A minibinder against a RelE/ParE family toxin

The target is a type II toxin-antitoxin system toxin of the RelE/ParE family, from Bacteroidota.

Target sequence: MRVNWSKAALSQLEKALDFISGQGFIDYAIEVEDGIVSRIENLPENYNIYPIDKYKNGNDGSFRAFEFNEYRVSYRIKKSEIKILRIRHTSRKPLNY

The binder is a helical miniprotein of 73 residues.

Starting design: ELSLASLFTEEAVEELARLYRENGRRALVAYARRAKEAGLSREEVRKKLRRGLIYGVSYRDVRRAWEEVFSEQ

Here is the predicted structure of the unmutated complex.
Amino acid sequence: MRVNWSKAALSQLEKALDFISGQGFIDYAIEVEDGIVSRIENLPENYNIYPIDKYKNGNDGSFRAFEFNEYRVSYRIKKSEIKILRIRHTSRKPLNY
Amino acid sequence: ELSLASLFTEEAVEELARLYRENGRRALVAYARRAKEAGLSREEVRKKLRRGLIYGVSYRDVRRAWEEVFSEQ
């Protein structure tokens, strides 16, 4: 089982990291990147340890999410891959999808 | 193998991922060194390497290649 990044999710990560580093917090931006991406890369071995995503409409149990340092990462468990769907700051109004 | 102008294109990231599948982290290190020599900042180089995640480049190797190139200062 492998990780598959959507373009949307990577773009959202890039925007988050650019915002943090633009505030002058370069070390914190690296910490957020490392924490988020390391947890994503561990998902193939531990995909069911995070809760079902309450913001996914019609969730059949395959859509899950975790939060790290005020960012929420949403993903989908498929037969041969973990699809990374979106990464959003938790202070933003949640959007169902 | 990549020209200076091609270092900044999406095609360059796809080619880097292909070279990574053949040569492992060494392909990332070589790219990062060329980008640094071309004048990209350490943050810009990290961003370029990170774009490889879409094409199956492992984050561990991105981080280690970036650290190798920028810890040699």

The site is mostly helical. It combines the target's nonpolar W5, L10, L17, I26, I30 and V37 with its acidic E14, D18, E33, D34 and E41, along with K7 and a pair of serines. Every structure and every effect on binding described here is computed, and none is measured.

The starting design meets the site with its fourth and fifth helices. Binder R46, K47 and R50 pair with target acids, binder L53 and I54 rest on the region of target W5, K7 and L10, and binder Y59 lies along the target from E33 to E41. Each round makes its swaps in the running best, initially this design.

With R46->N + S58->K in place, the binder is predicted to underperform the running best by a wide margin. Binder R46, on the fourth helix, had lain against target E33 and formed salt bridges with E33 and D34, while S58, in the following loop, only grazed target E41. The variant has no reliable placement on the target. Asparagine is short and neutral, so losing the salt bridges is a plausible cause, though the loop swap may contribute.

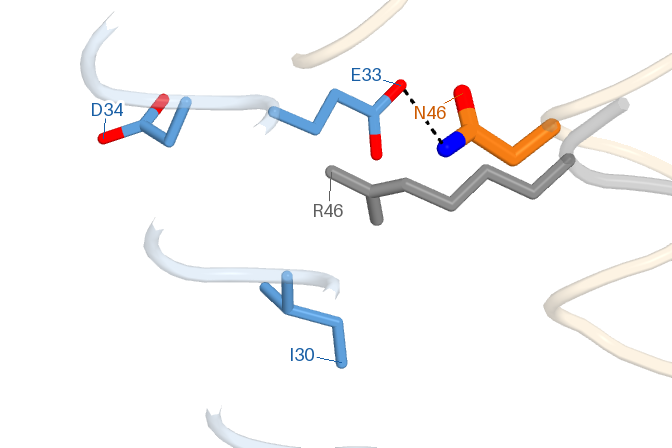
R46->N near target I30, E33 and D34, with the old side chain gray, the new one orange and target residues blue. The close-ups each come from a single predicted structure, whose polar contacts are dashed; the text goes by what most predictions agree on, which may be fewer bonds.

With R46->K + I54->K + S58->M, predicted binding comes out far weaker than for the running best, again without a dependable bound structure. Lysine keeps the charge at binder position 46 but lacks arginine's broad hydrogen-bonding head. At position 54, also on the fourth helix, it puts a charge where isoleucine lay against target K7 and L10. Either change could be costly, and neither can be separated from the methionine.

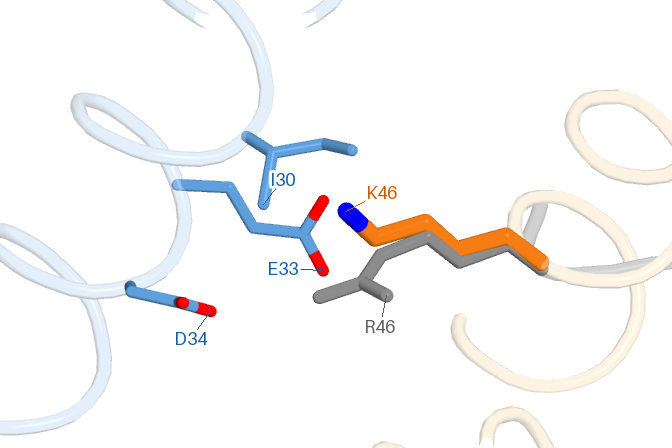
R46->K near target I30, E33 and D34, with the variant laid onto the earlier design's pose.

The variant R51->K + L53->I gives a predicted loss of affinity. On the fourth helix, binder K51 brushes target L10, as arginine did, and also E14. Binder I53 still rests on target W5. Isoleucine branches closer to the backbone than leucine and may fit the ring less well, but such similar contacts do not explain the loss.

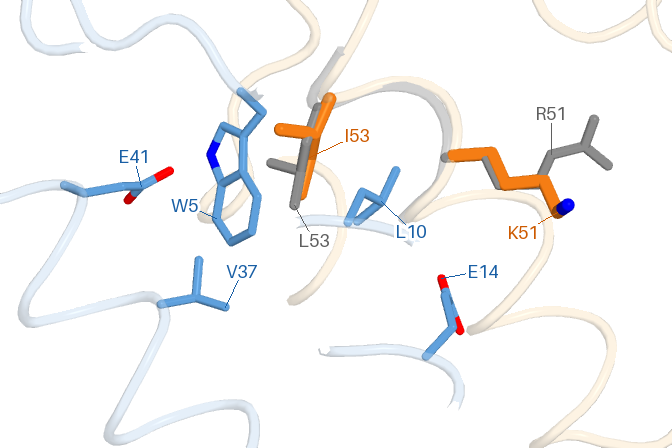
L53->I and R51->K with target W5, L10, E14, V37 and E41.

With R51->N + S58->N in place, the target is engaged less well in the model than by the running best. Binder N51 touches target L10 and E14 only lightly, and binder N58 gains a hydrogen bond to target E41. The contacts offer no clear cause, but they show that an added hydrogen bond need not improve a design.

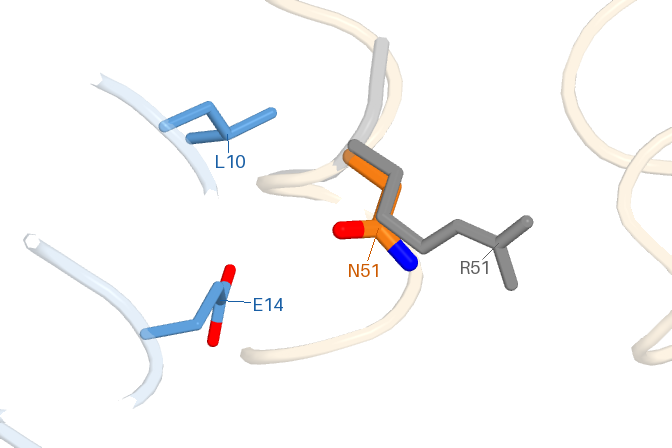
R51->N beside target L10 and E14.

With E43->K + K47->V in place, the binder is expected to underperform the running best. Binder E43, early in the fourth helix, had skimmed target S21 and I26. Lysine there forms a salt bridge with target D18 and a hydrogen bond with S21. However, binder K47 had already paired with D18 while lying against target E14, and valine makes no lasting contact. Binder R50 also leaves target L17, and binder Y59 loses its hydrogen bond to target E33. Moving the charge along the helix seems a poor substitute for the original arrangement.

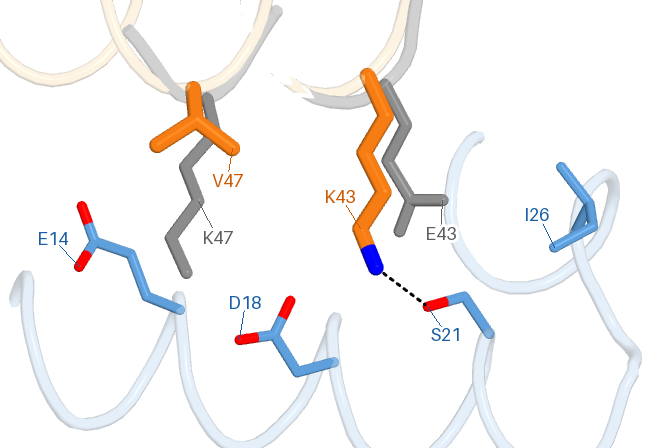
E43->K and K47->V with target E14, D18, S21 and I26.

With R50->G + S58->K, computed binding comes out far weaker than for the running best, and no credible complex forms. Binder R50, in the middle of the fourth helix, had bridged target E14 and E33 while resting against L17. Arginine suits such a spot because it carries a charge on a long, partly nonpolar stem. Glycine offers neither and tends to loosen helices, which probably matters, although S58->K is present too.

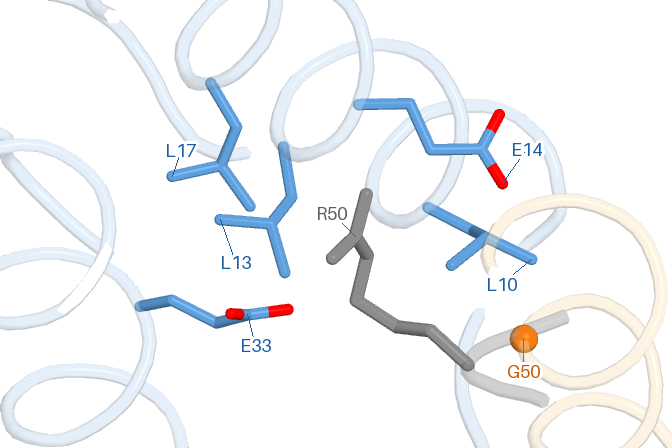
R50->G with target L10, L13, E14, L17 and E33.

The variant L53->V + Y59->D brings a large predicted loss of affinity and leaves the binding geometry uncertain. Binder Y59, on the fifth helix, had lain across target E33, D34, V37 and E41, hydrogen bonding to E33 and D34 and making a backbone hydrogen bond with E41. Aspartate removes the ring and places a negative charge among acids, a likely source of repulsion. Valine meanwhile shortens the side chain that reached target W5.

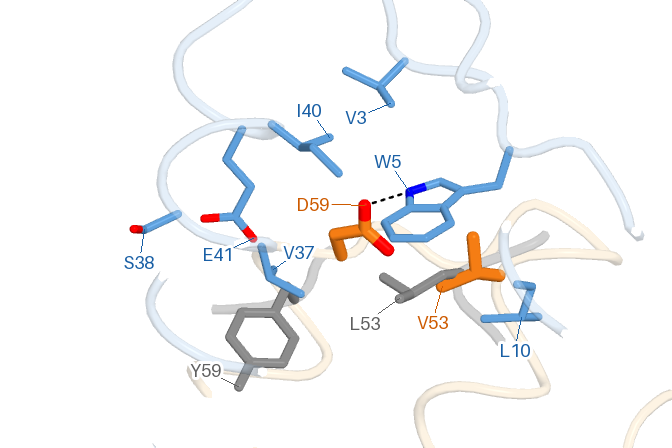
Y59->D and L53->V with target V3, W5, L10, V37, S38, I40 and E41.

With A12->G + R63->K + F70->M in place, the target is predicted to be engaged better than by the running best. Binder position 12, on the second helix, and position 70, on the fifth, make no lasting target contact before or after. Binder R63, also on the fifth helix, had only grazed target D34 and S38, whereas lysine forms a salt bridge with D34. Binder R46 and Y59 give up their polar bonds to that acid. The new pairing may account for the gain, though indirect effects of the other swaps cannot be excluded. All three are carried forward.

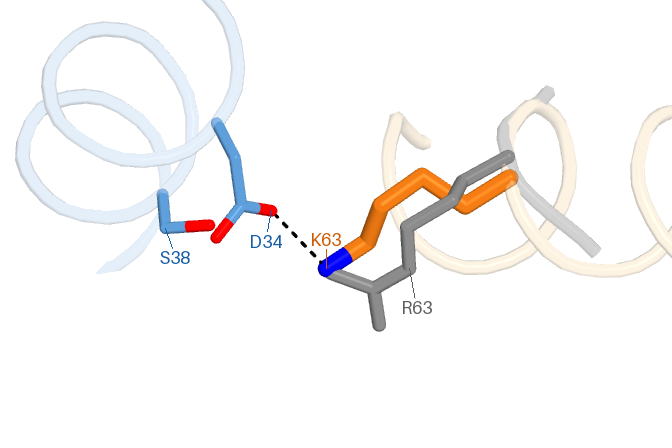
R63->K beside target D34 and S38.

With E43->Q + R51->A in place, the binder is predicted to outbind the running best. Binder Q43 rests on target I26, as the glutamate does in the running best, so it keeps that contact while shedding a negative charge near an acidic surface. Binder A51 still brushes target L10 but no longer E14, suggesting that a long side chain is unnecessary there. The credit cannot be divided, and both swaps are kept.

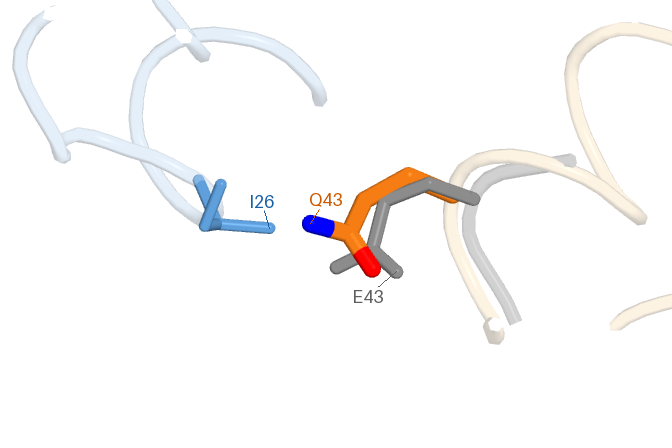
E43->Q beside target I26.

With R42->H + L53->F, modelled binding comes out far weaker than for the running best. Binder H42, on the fourth helix, picks up a glancing contact with target I30. Binder F53 keeps target W5 and also reaches V37, but binder Y59 loses its hydrogen bond to target E33. Since the tyrosine also rests on V37, the larger ring may be crowding it.

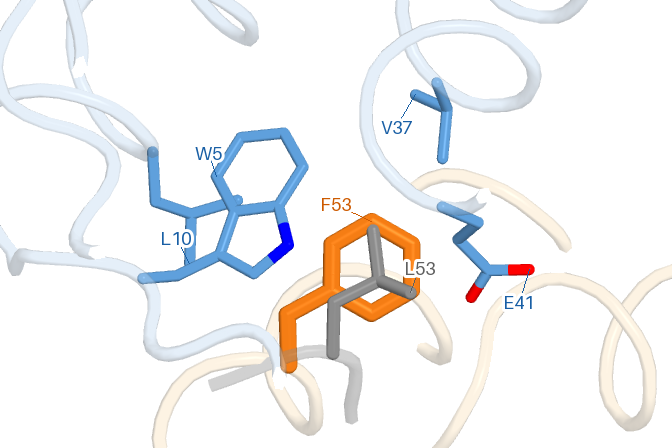
L53->F with target W5, L10, V37 and E41.

The variant R42->I + Q43->D shows a large predicted loss of affinity. Binder position 42 makes no stable target contact with either side chain, while D43 loses glutamine's hold on target I26. Binder R46 no longer lies against target E33, and binder Y59 loses its hydrogen bond to that acid. Aspartate may be too short for I26, and the two swaps together make the binder more negative, which probably suits this site poorly.

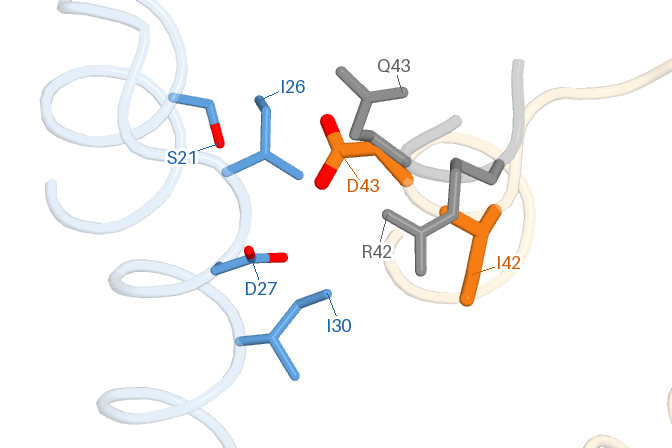
Q43->D and R42->I with target S21, I26, D27 and I30.

With R50->H + Y59->N in place, the target is engaged far less well in the prediction than by the running best, and the binder finds no settled position. Histidine is shorter than arginine and mostly uncharged, so it is unlikely to span target E14 and E33. Asparagine can form hydrogen bonds but cannot cover target V37 and its neighbors as tyrosine does. Both swaps alter binder residues that held target E33.

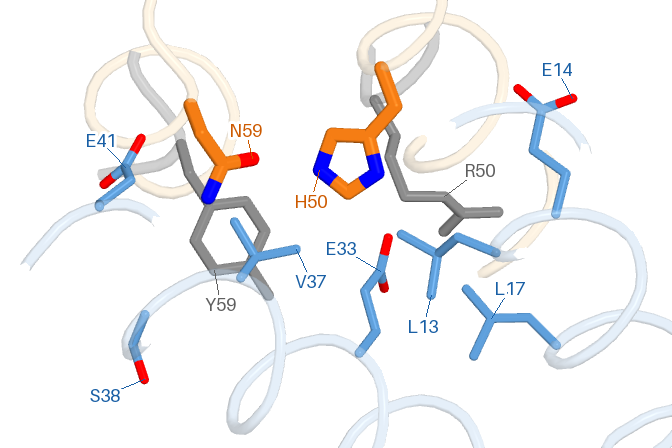
Y59->N and R50->H with target L13, E14, L17, E33, V37, S38 and E41.

With I54->K + Y59->D in place, the binder is expected to fall far short of the running best, with no trustworthy bound arrangement. Isoleucine's contact with target K7 and L10 and tyrosine's broad contact from target E33 to E41 are both at stake. Each new side chain would face target charge of its own sign, lysine near K7 and aspartate near the acids, which could explain the result.

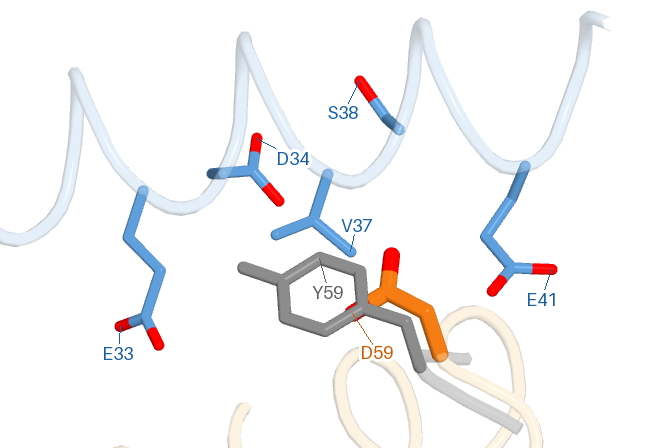
Y59->D with target E33, D34, V37, S38 and E41.

With L16->V + I54->L, predicted binding comes out stronger than for the running best. Binder position 16, on the second helix, has no lasting target contact in either form. Binder L54 keeps target K7 but trades L10 for W5, joining binder L53 on the tryptophan. Binder E10, on the second helix, also gains a salt bridge with target K7. Fuller coverage of the ring and the new charge pair are plausible reasons, though V16 may help indirectly. Both swaps are carried forward.

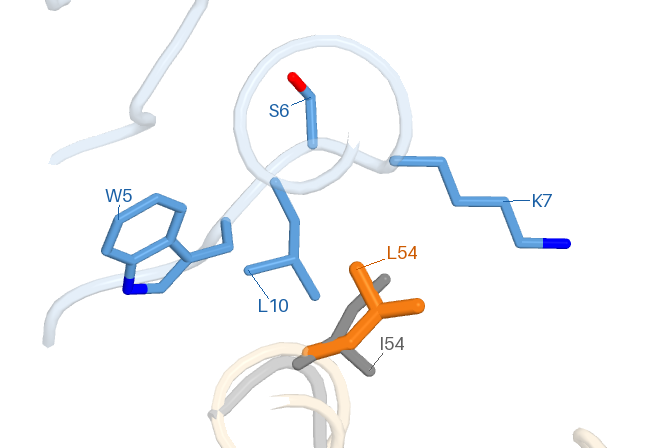
I54->L with target W5, S6, K7 and L10.

The variant R46->L + L54->N suffers a large predicted loss of affinity and cannot be placed with confidence. Leucine at binder position 46 cannot replace arginine's salt bridge to target E33, and asparagine at 54 offers a polar amide where leucine covered target W5 and K7. Both changes appear to mismatch the surface opposite them.

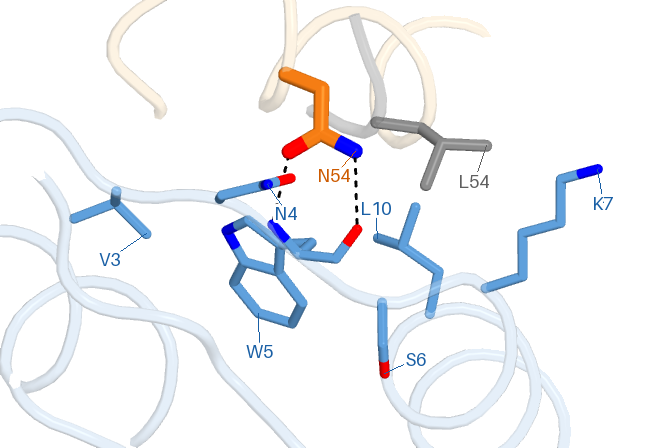
L54->N with target V3, N4, W5, S6, K7 and L10.

With N23->E + G56->A + R64->A in place, the target is engaged less well in the model than by the running best. These binder positions, in the second helix, the loop after the fourth helix and the fifth helix respectively, make no steady target contact before or after. Binder R46 even regains its salt bridge to target D34, and binder R50 adds packing against target L10 and E14, so the contacts do not explain the loss. A stiffer loop or a more negative binder might.

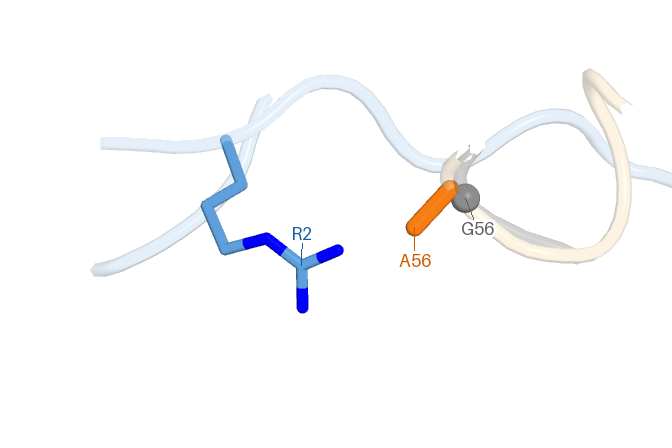
G56->A near target R2.

The best design overall is the one reached with L16->V + I54->L, which also carries A12->G + E43->Q + R51->A + R63->K + F70->M. It is predicted to bind far better than the start, and its modelled interface is confident.

Final design: ELSLASLFTEEGVEEVARLYRENGRRALVAYARRAKEAGLSRQEVRKKLRAGLLYGVSYRDVKRAWEEVMSEQ

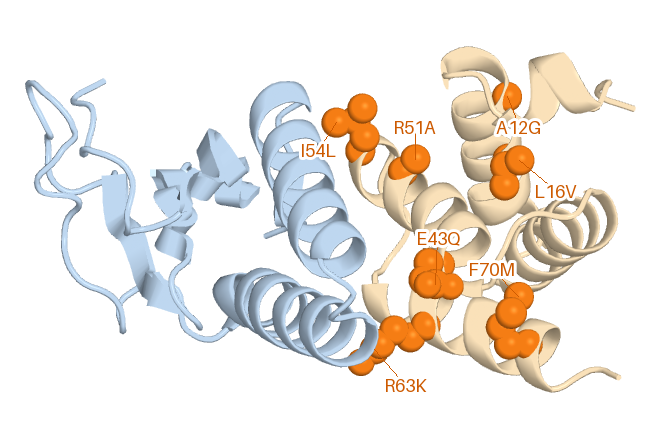
The whole final complex, with the target pale blue, the binder pale orange and side chains that differ from the start as orange spheres.

Because every round combines swaps, the preferences at single positions remain inferences. The predictions favor long, positive binder side chains facing the target's acids: R46 at E33, K47 at D18, R50 between E14 and E33, and K63 at D34. They favor binder Y59 lying across target V37 and hydrogen bonding to the surrounding acids, and leucines at binder positions 53 and 54 on target W5. At the margins, they favor a neutral binder Q43 on target I26 and an acidic binder E10 opposite target K7, and they tolerate a small residue at binder position 51.

The predictions disfavor designs that replace binder R46, K47, R50 or Y59, put aspartate at 43 or 59, make position 54 polar or charged, or change the size or branching of L53. Swaps at the binder's loop residues G56 and S58 appear only in weaker predicted binders. Extra contacts alone are a poor guide, since several variants gain them and still lose predicted affinity.